Client: The target is a DUF2218 domain-containing protein from Comamonadaceae: MHAMFKPLSPQACSVSIEPLHMYCKTLRYEDAQGQFSVVVEYDVHGDVLLWELDIPADEARRKEVIENMESFLAKGPRKLRVAWKQSR

The starting antibody Fv, numbered sequentially along each chain, is: VH: EVKLDETGGGLVQPGRPMKLSCVASGFSLSEVVLNWVRQSPEKGLEWVAQIGAPDEGSETYYSDSVKGRFTISRDDSKSSVYLQMNNLRAEDMGIYYCTSIGPLSDYWGQGTLVTVSA VL: DVVMTQTPLSLPVSLGDQASISCRSSQSLSELPDYVRQHWYLQKPGQSPKLLIYKFRIDLSGVPDRFSGSGSGTDFTLKISRVEAEDLGVYFCSQTLGDTGTFGGGTKLEIK

Predicted starting complex, target first:
């Protein structure tokens, strides 16, 4: 059986989340502009942690992807929490 | 407010079984990965077993040292996690913690002592 | 299981000293470019362990800025710029690449 996800926005997109190990999951994102996979992490209080710079895109594209991911997760019990990657 | 309470430890002879219990309060187990972690002077901290969230099938994982001997389980209606330990060995001795570990927060009980006489 | 090797075993310091703790993994903890599954825990005397640094990145967890984590691949370092009394205890490095994860053997930070 496959989990089928339908886009929430006028822009067609799909998001799926599959087990990886421990609290880590593989999030696969696809829309008209492309697809990618990124590791996300489930926290104790239901949050899904995403490191913003792990999204392989420019800043404008990352913002769009994050908004779509937030809309997808809003249907369920978990909320997206975006973290900034630090180089310092 | 968040609390994890382990029980069931004590003295056990080598080769015998023991079952640990952990009761959670202050948060919902339905979205939570739960673990048993043990601590001994010789080996420090060891992840023993993990059980995934129910909404993802409650998949179980074990360290190589306990595979085939230990079974982790959960009963979300009782806010509880269990560790069934069979064929206990001296190297299994230690303090056993029930934990919920994540990237932003972690919760640990106070631990329950397992002593394997030999 | 991934083996985490931690040095030193004991690190005696005076308050205000800089401290440095090393951790090495038996296999690379980099699953993707810039994605590393290595963490640090602190167990203060008489307490259960507690997450200190997630993925050697500090500003997410509210950890004091005197702590810094670094490393990639198989080699990782925790630094404390000025040790305070509340920093004393046993530091454990850990990894989450394996089925249940693993911990290093611990480094006891203690007063000389």
């Amino acid at each position: 059986m496959h989990a089928m996800f339908k886009p929430l926005s006028p822009q067609a997109c799909s998001v799926s989340i599959e087990p990886l190990h421990m609290y880590c999951k593989t999030l696969r994102y696809e829309d008209a502009q492309g697809q990618f996979s990124v590791v996300v992490e489930y926290d104790v209080h239901g949050d899904v942690l995403l490191w913003e710079l792990d999204i392989p895109a420019d800043e404008a594209r990352r913002k769009e992807v994050i908004e779509n991911m937030e809309s997808f997760l809003a249907k369920g019990p978990r909320k997206l929490r975006v973290a900034w990657k630090q180089s310092r | 407010e968040v609390k994890l309470d382990e029980t069931g430890g004590g003295l056990v002879q080598p080769g015998r079984p023991m079952k640990l219990s952990c009761v959670a309060s202050g948060f919902s187990l339905s979205e939570v990965v739960l673990n048993w972690v043990r601590q001994s002077p010789e080996k420090g901290l060891e992840w023993v077993a993990q059980i995934g969230a129910p909404d993802e099938g409650s998949e179980t994982y074990y360290s190589d040292s306990v595979k085939g001997r230990f079974t982790i389980s959960r009963d979300d209606s009782k806010s509880s996690v269990y560790l069934q330990m069979n064929n206990l060995r001296a190297e299994d001795m230690g303090i056993y913690y029930c934990t919920s570990i994540g990237p932003l927060s972690d919760y640990w009980g106070q631990g329950t002592l397992v002593t394997v006489s030999a | 299981d991934v083996v985490m090797t931690q040095t030193p075993l004991s690190l005696p310091v005076s308050l205000g000293d800089q401290a440095s703790i090393s951790c090495r993994s038996s296999q690379s903890l980099s699953e993707l470019p810039d994605y590393v599954r290595q963490h640090w825990y602190l167990q203060k005397p008489g307490q259960s362990p507690k997450l200190l640094i997630y993925k050697f990145r500090i500003d997410l967890s509210g950890v004091p800025d005197r702590f810094s984590g670094s490393g990639s691949g198989t080699d990782f370092t925790l630094k404390i710029s000025r040790v305070e009394a509340e920093d004393l205890g046993v530091y454990f490095c850990s990894q989450t690449l394996g089925d249940t994860g693993t911990f290093g053997g611990g480094t006891k930070l203690e007063i000389k």

Consultant: All structures and outcomes here come from prediction, not from experiment.

Client: What happens with VL Y35->F and G101->Y?

Consultant: The pair is predicted to be neutral, so the parent sequence stays. In CDR-L1, F35 rests on target V39 just as tyrosine does, suggesting the hydroxyl is dispensable. In CDR-L3, Y101 leans on target M22, which glycine only grazes, but VL T96 loses its contact there.

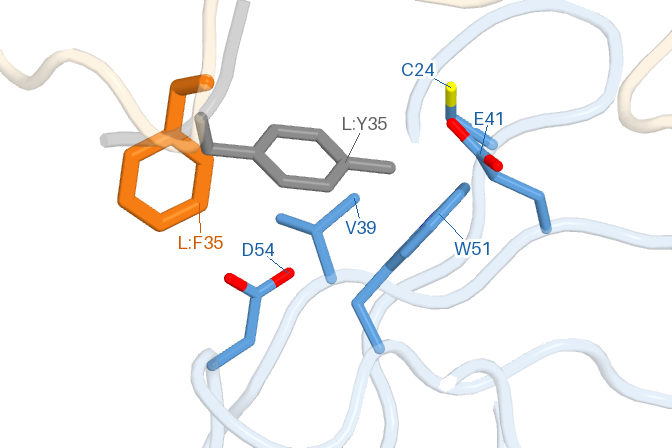
VL Y35->F near target V39, E41 and D54, with the old side chain gray, the new one orange and target residues blue. Each close-up shows one of several predicted models, with close polar atoms joined by dashes; only those that persist from model to model count as bonds in the text.

Client: And VH P103->E and L104->H with VL D59->Y?

Consultant: This round is predicted to be deleterious, with no reliable binding pose. In the parent, CDR-H3 P103 lies against target E41 and D43, so glutamate may be repelled. VH L104 touches target L49 and VL D59 hydrogen-bonds to target Q86, so either replacement could also matter.

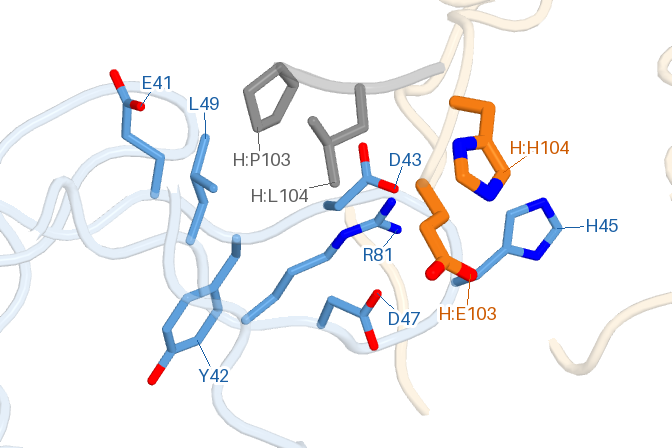
VH P103->E and L104->H overlaid on the parent's pose, near target E41, D43 and L49.

Client: What about VH S105->K alone?

Consultant: It is predicted to be neutral and is not kept. This CDR-H3 position trades a backbone hydrogen bond to target D43 for contact with target V44.

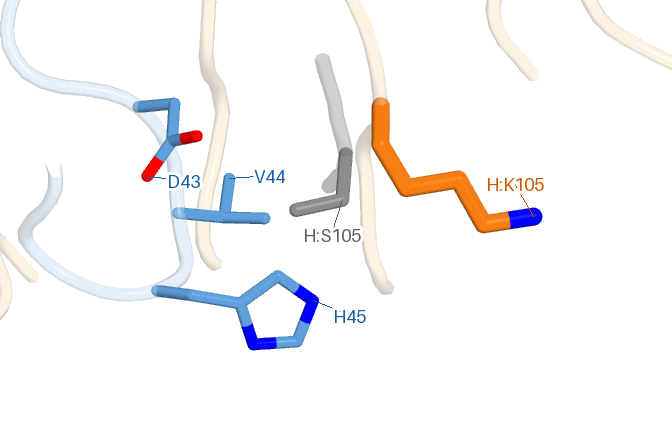
VH S105->K beside target D43, V44 and H45.

Client: How do VH E56->D and Y107->M fare?

Consultant: Together they are predicted to be deleterious, and the pose becomes uncertain. CDR-H2 E56 normally makes a salt bridge to target K25 and a hydrogen bond to target Y42, which the shorter aspartate may not reach. Methionine, meanwhile, lacks the ring and hydroxyl that CDR-H3 Y107 offers target V44 and H45.

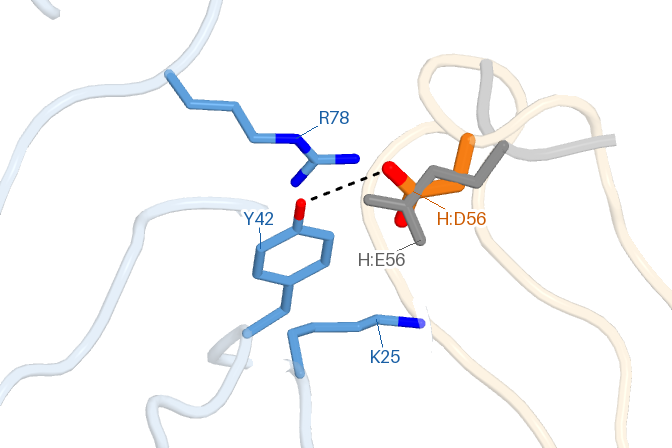
VH E56->D with target K25, Y42 and R78.

Client: And VH I101->M?

Consultant: That substitution is predicted to be deleterious, leaving no dependable pose. I101 only brushes target Y23 and V44, so contacts don't explain it. Its branched side chain may help shape CDR-H3.

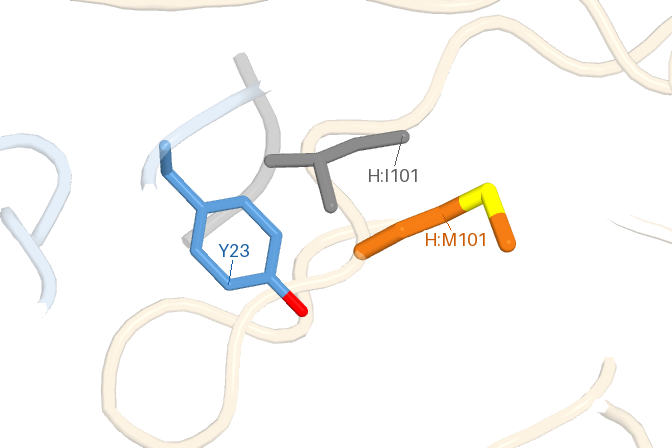
VH I101->M near target Y23.

Client: What do VL Y54->E and G101->R do?

Consultant: Their effect is predicted to be neutral, and the parent stands. Framework Y54 touches target Y23 and hydrogen-bonds to target E41, whereas glutamate makes no lasting contact. R101 reaches target M22, possibly compensating.

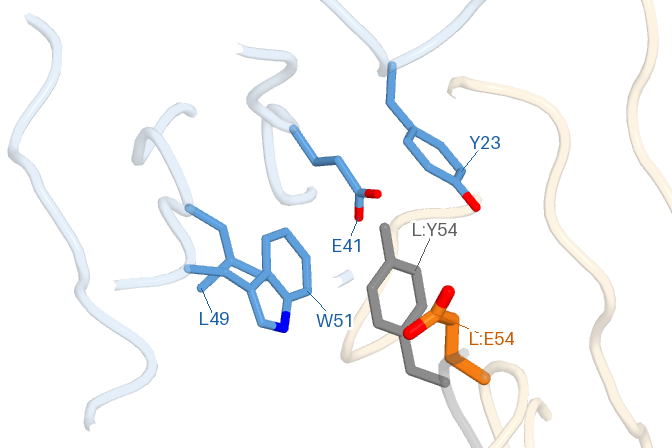
VL Y54->E near target Y23 and E41.

Client: Suppose we combine VH L104->F with VL Y54->R and K55->I?

Consultant: The trio is predicted to be neutral and is set aside. R54 forms a salt bridge with target E41 and a hydrogen bond with target Y23, while I55 loses lysine's faint contacts. VH F104 keeps target L49 and adds W51, but gives up target D43 and R81.

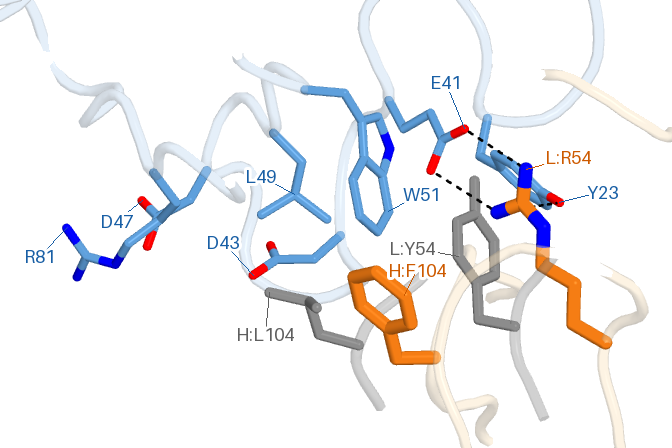
VL Y54->R and VH L104->F near target Y23, E41, L49 and W51.

Client: What about VH Q50->H?

Consultant: It is predicted to be beneficial and enters the parent sequence. Glutamine at this CDR-H2 position touches target M22, while histidine touches Y23 too. A flat ring plausibly suits those methionine and aromatic side chains, although VH P103 loses touch with Y23.

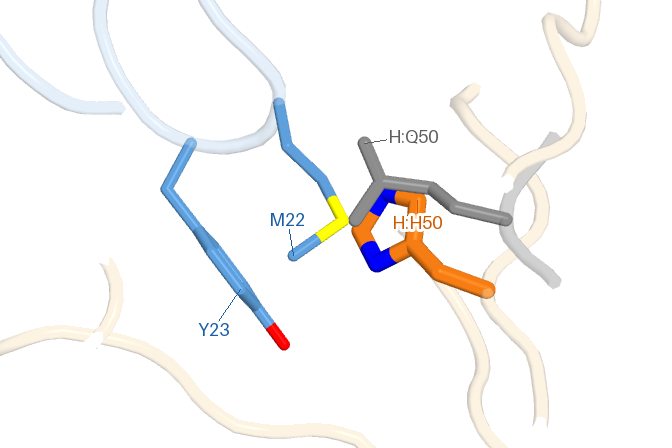
VH Q50->H beside target M22 and Y23.

Client: And VH P103->A with VL R37->W?

Consultant: This pairing is predicted to be beneficial, and both carry forward. A103 stays against target D43 and L49 and adds a backbone-to-backbone hydrogen bond with target Y42, probably using the amide hydrogen that proline lacks. In CDR-L1, W37 settles against target H21, giving up arginine's contact with target C24 and salt bridge to E41. Their separate contributions are unknown.

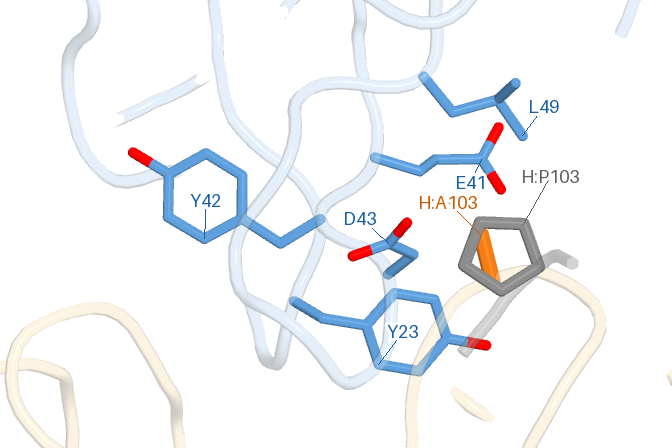
VH P103->A with target Y42, D43 and L49.

Client: How about VL L32->D and K55->A?

Consultant: They are predicted to be deleterious. In this parent, CDR-L2 K55 forms a salt bridge with target E41, and alanine removes it. That is a plausible cause, though position 32 could act indirectly despite having no steady target contact.

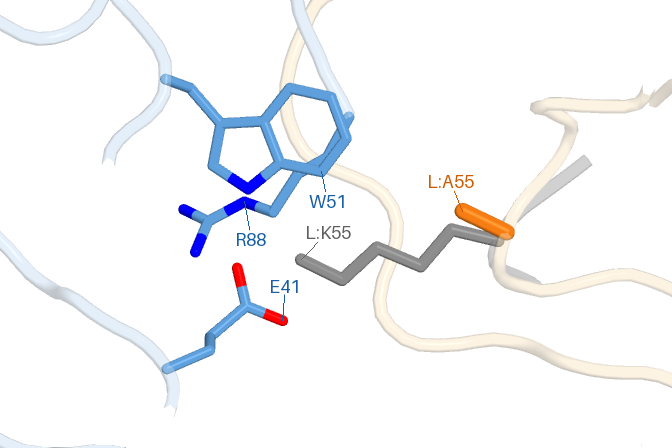
VL K55->A near target E41, W51 and R88.

Client: What follows from VH D55->E and VL L32->P?

Consultant: The result is predicted to be deleterious, even though E55 preserves the CDR-H2 salt bridge to target R78. It also lies against that arginine, while VH E31 stops doing so. The longer acid may displace its neighbour, or proline may distort CDR-L1.

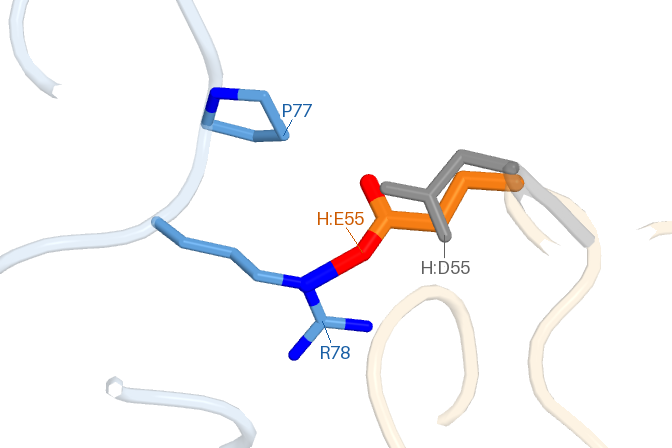
VH D55->E beside target P77 and R78.

Client: And VH G102->W with VL D59->L?

Consultant: These are predicted to be deleterious. Tryptophan presses on target Y23, Y42, D43 and V44, which glycine only skims. However, VH A103, S105 and Y107 each lose an interaction, suggesting that the bulk shifts CDR-H3. VL L59 loses a marginal contact with target Q86.

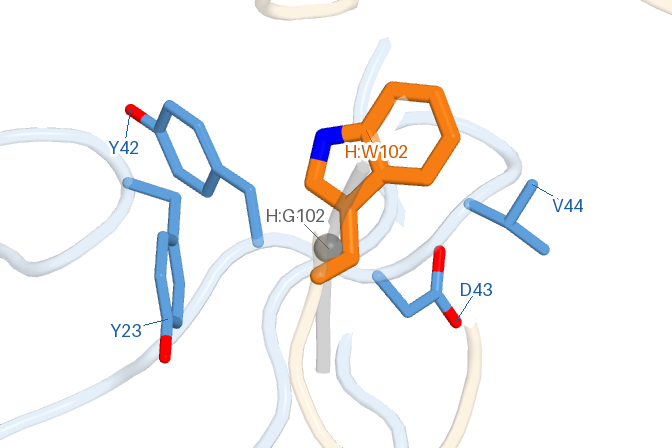
VH G102->W among target Y23, Y42, D43 and V44.

Client: What about VH V33->I and G102->L with VL T96->D?

Consultant: The combination is predicted to be strongly deleterious, with no credible pose. CDR-L3 T96 hydrogen-bonds to target H21 and Y23, and a charge may sit poorly there. Leucine could also crowd CDR-H3, while VH V33 has little contact to lose.

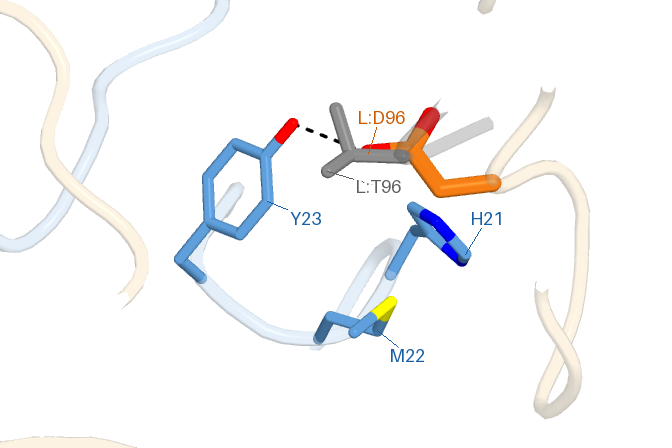
VL T96->D near target H21, M22 and Y23.

Client: And VH G102->T with Y107->F?

Consultant: This round is predicted to be deleterious. T102 contacts target D43, but VH A103 loses its backbone bond to target Y42. F107 keeps target V44 but, lacking the hydroxyl, loses the hydrogen bond to target H45. Either loss could be responsible.

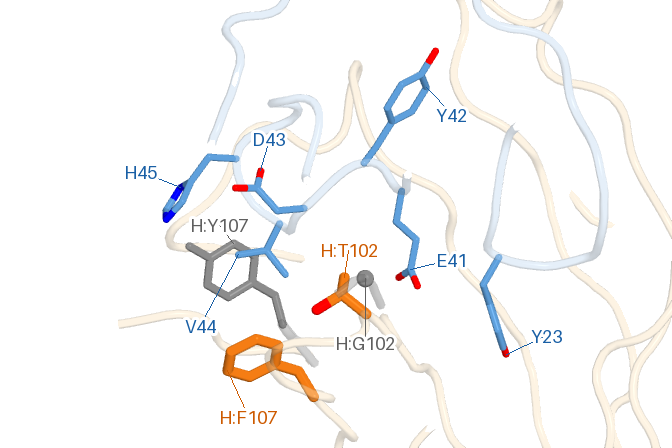
VH G102->T and Y107->F near target Y42, D43, V44 and H45.

Client: What happens with VH H50->Q plus VL Y35->K and D59->R?

Consultant: The set is predicted to be beneficial and becomes the parent sequence. Whereas Y35 by now hardly reaches target V39, K35 forms salt bridges with target E41 and D54. That charge match is the likeliest explanation, though it is not isolated: the restored VH Q50 only grazes target M22, and VL R59 has no stable contact.

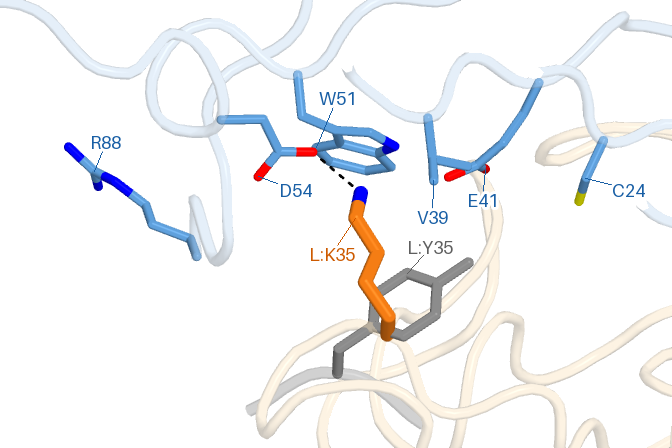
VL Y35->K near target V39, E41, D54 and R88.

Client: And VH V33->Y with VL E31->D?

Consultant: Together they are predicted to be beneficial, and both are kept. In CDR-H1, valine makes no steady contact, but tyrosine reaches target K25 and Y42, hydrogen-bonding to the lysine. In CDR-L1, D31 turns a glancing contact with target H21 into a hydrogen bond. Either or both may help.

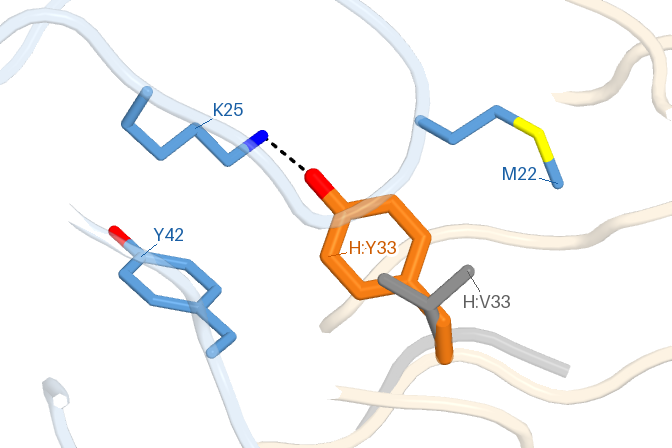
VH V33->Y near target M22, K25 and Y42.

Client: Which design comes out best?

Consultant: This last one, predicted to be far better than the start, with a confidently modelled interface. It carries VH V33->Y and P103->A, and VL E31->D, Y35->K, R37->W and D59->R: VH: EVKLDETGGGLVQPGRPMKLSCVASGFSLSEVYLNWVRQSPEKGLEWVAQIGAPDEGSETYYSDSVKGRFTISRDDSKSSVYLQMNNLRAEDMGIYYCTSIGALSDYWGQGTLVTVSA VL: DVVMTQTPLSLPVSLGDQASISCRSSQSLSDLPDKVWQHWYLQKPGQSPKLLIYKFRIRLSGVPDRFSGSGSGTDFTLKISRVEAEDLGVYFCSQTLGDTGTFGGGTKLEIK

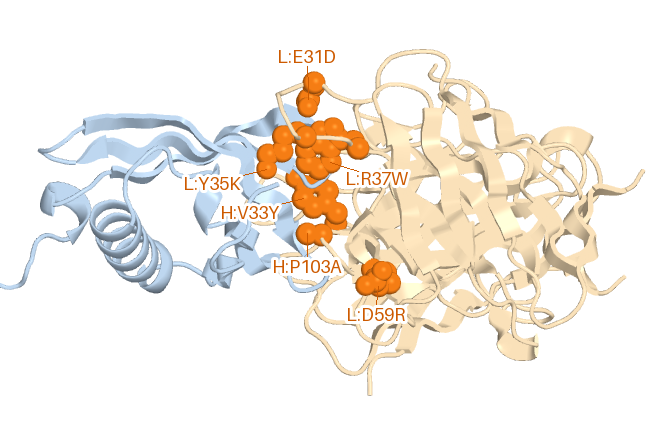
The final complex, with the target pale blue, the binder pale orange and side chains that differ from the start as orange spheres.

Client: So what does this target want from a binder?

Consultant: The predictions favor a compact CDR-H3 along target residues 41 to 45: glycine at VH 102, alanine at 103 to bond with the Y42 backbone, a hydrophobic residue at 104 against L49, and tyrosine at 107 for V44 and H45.

Around it, they favor complementary charges, with lysines at VL 35 and 55 facing target D54 and E41, and VH D55 and E56 facing target R78 and K25. VH Y33 supplies a ring for target K25 and Y42, while VL D31, W37 and T96 hydrogen-bond to target H21.

They argue against methionine at VH 101. Less certainly, since these appear only in combinations, avoid any side chain at VH 102, acids at VH 103 or VL 96, replacing VH Y107 or VL L32, and changing the length of the CDR-H2 acids.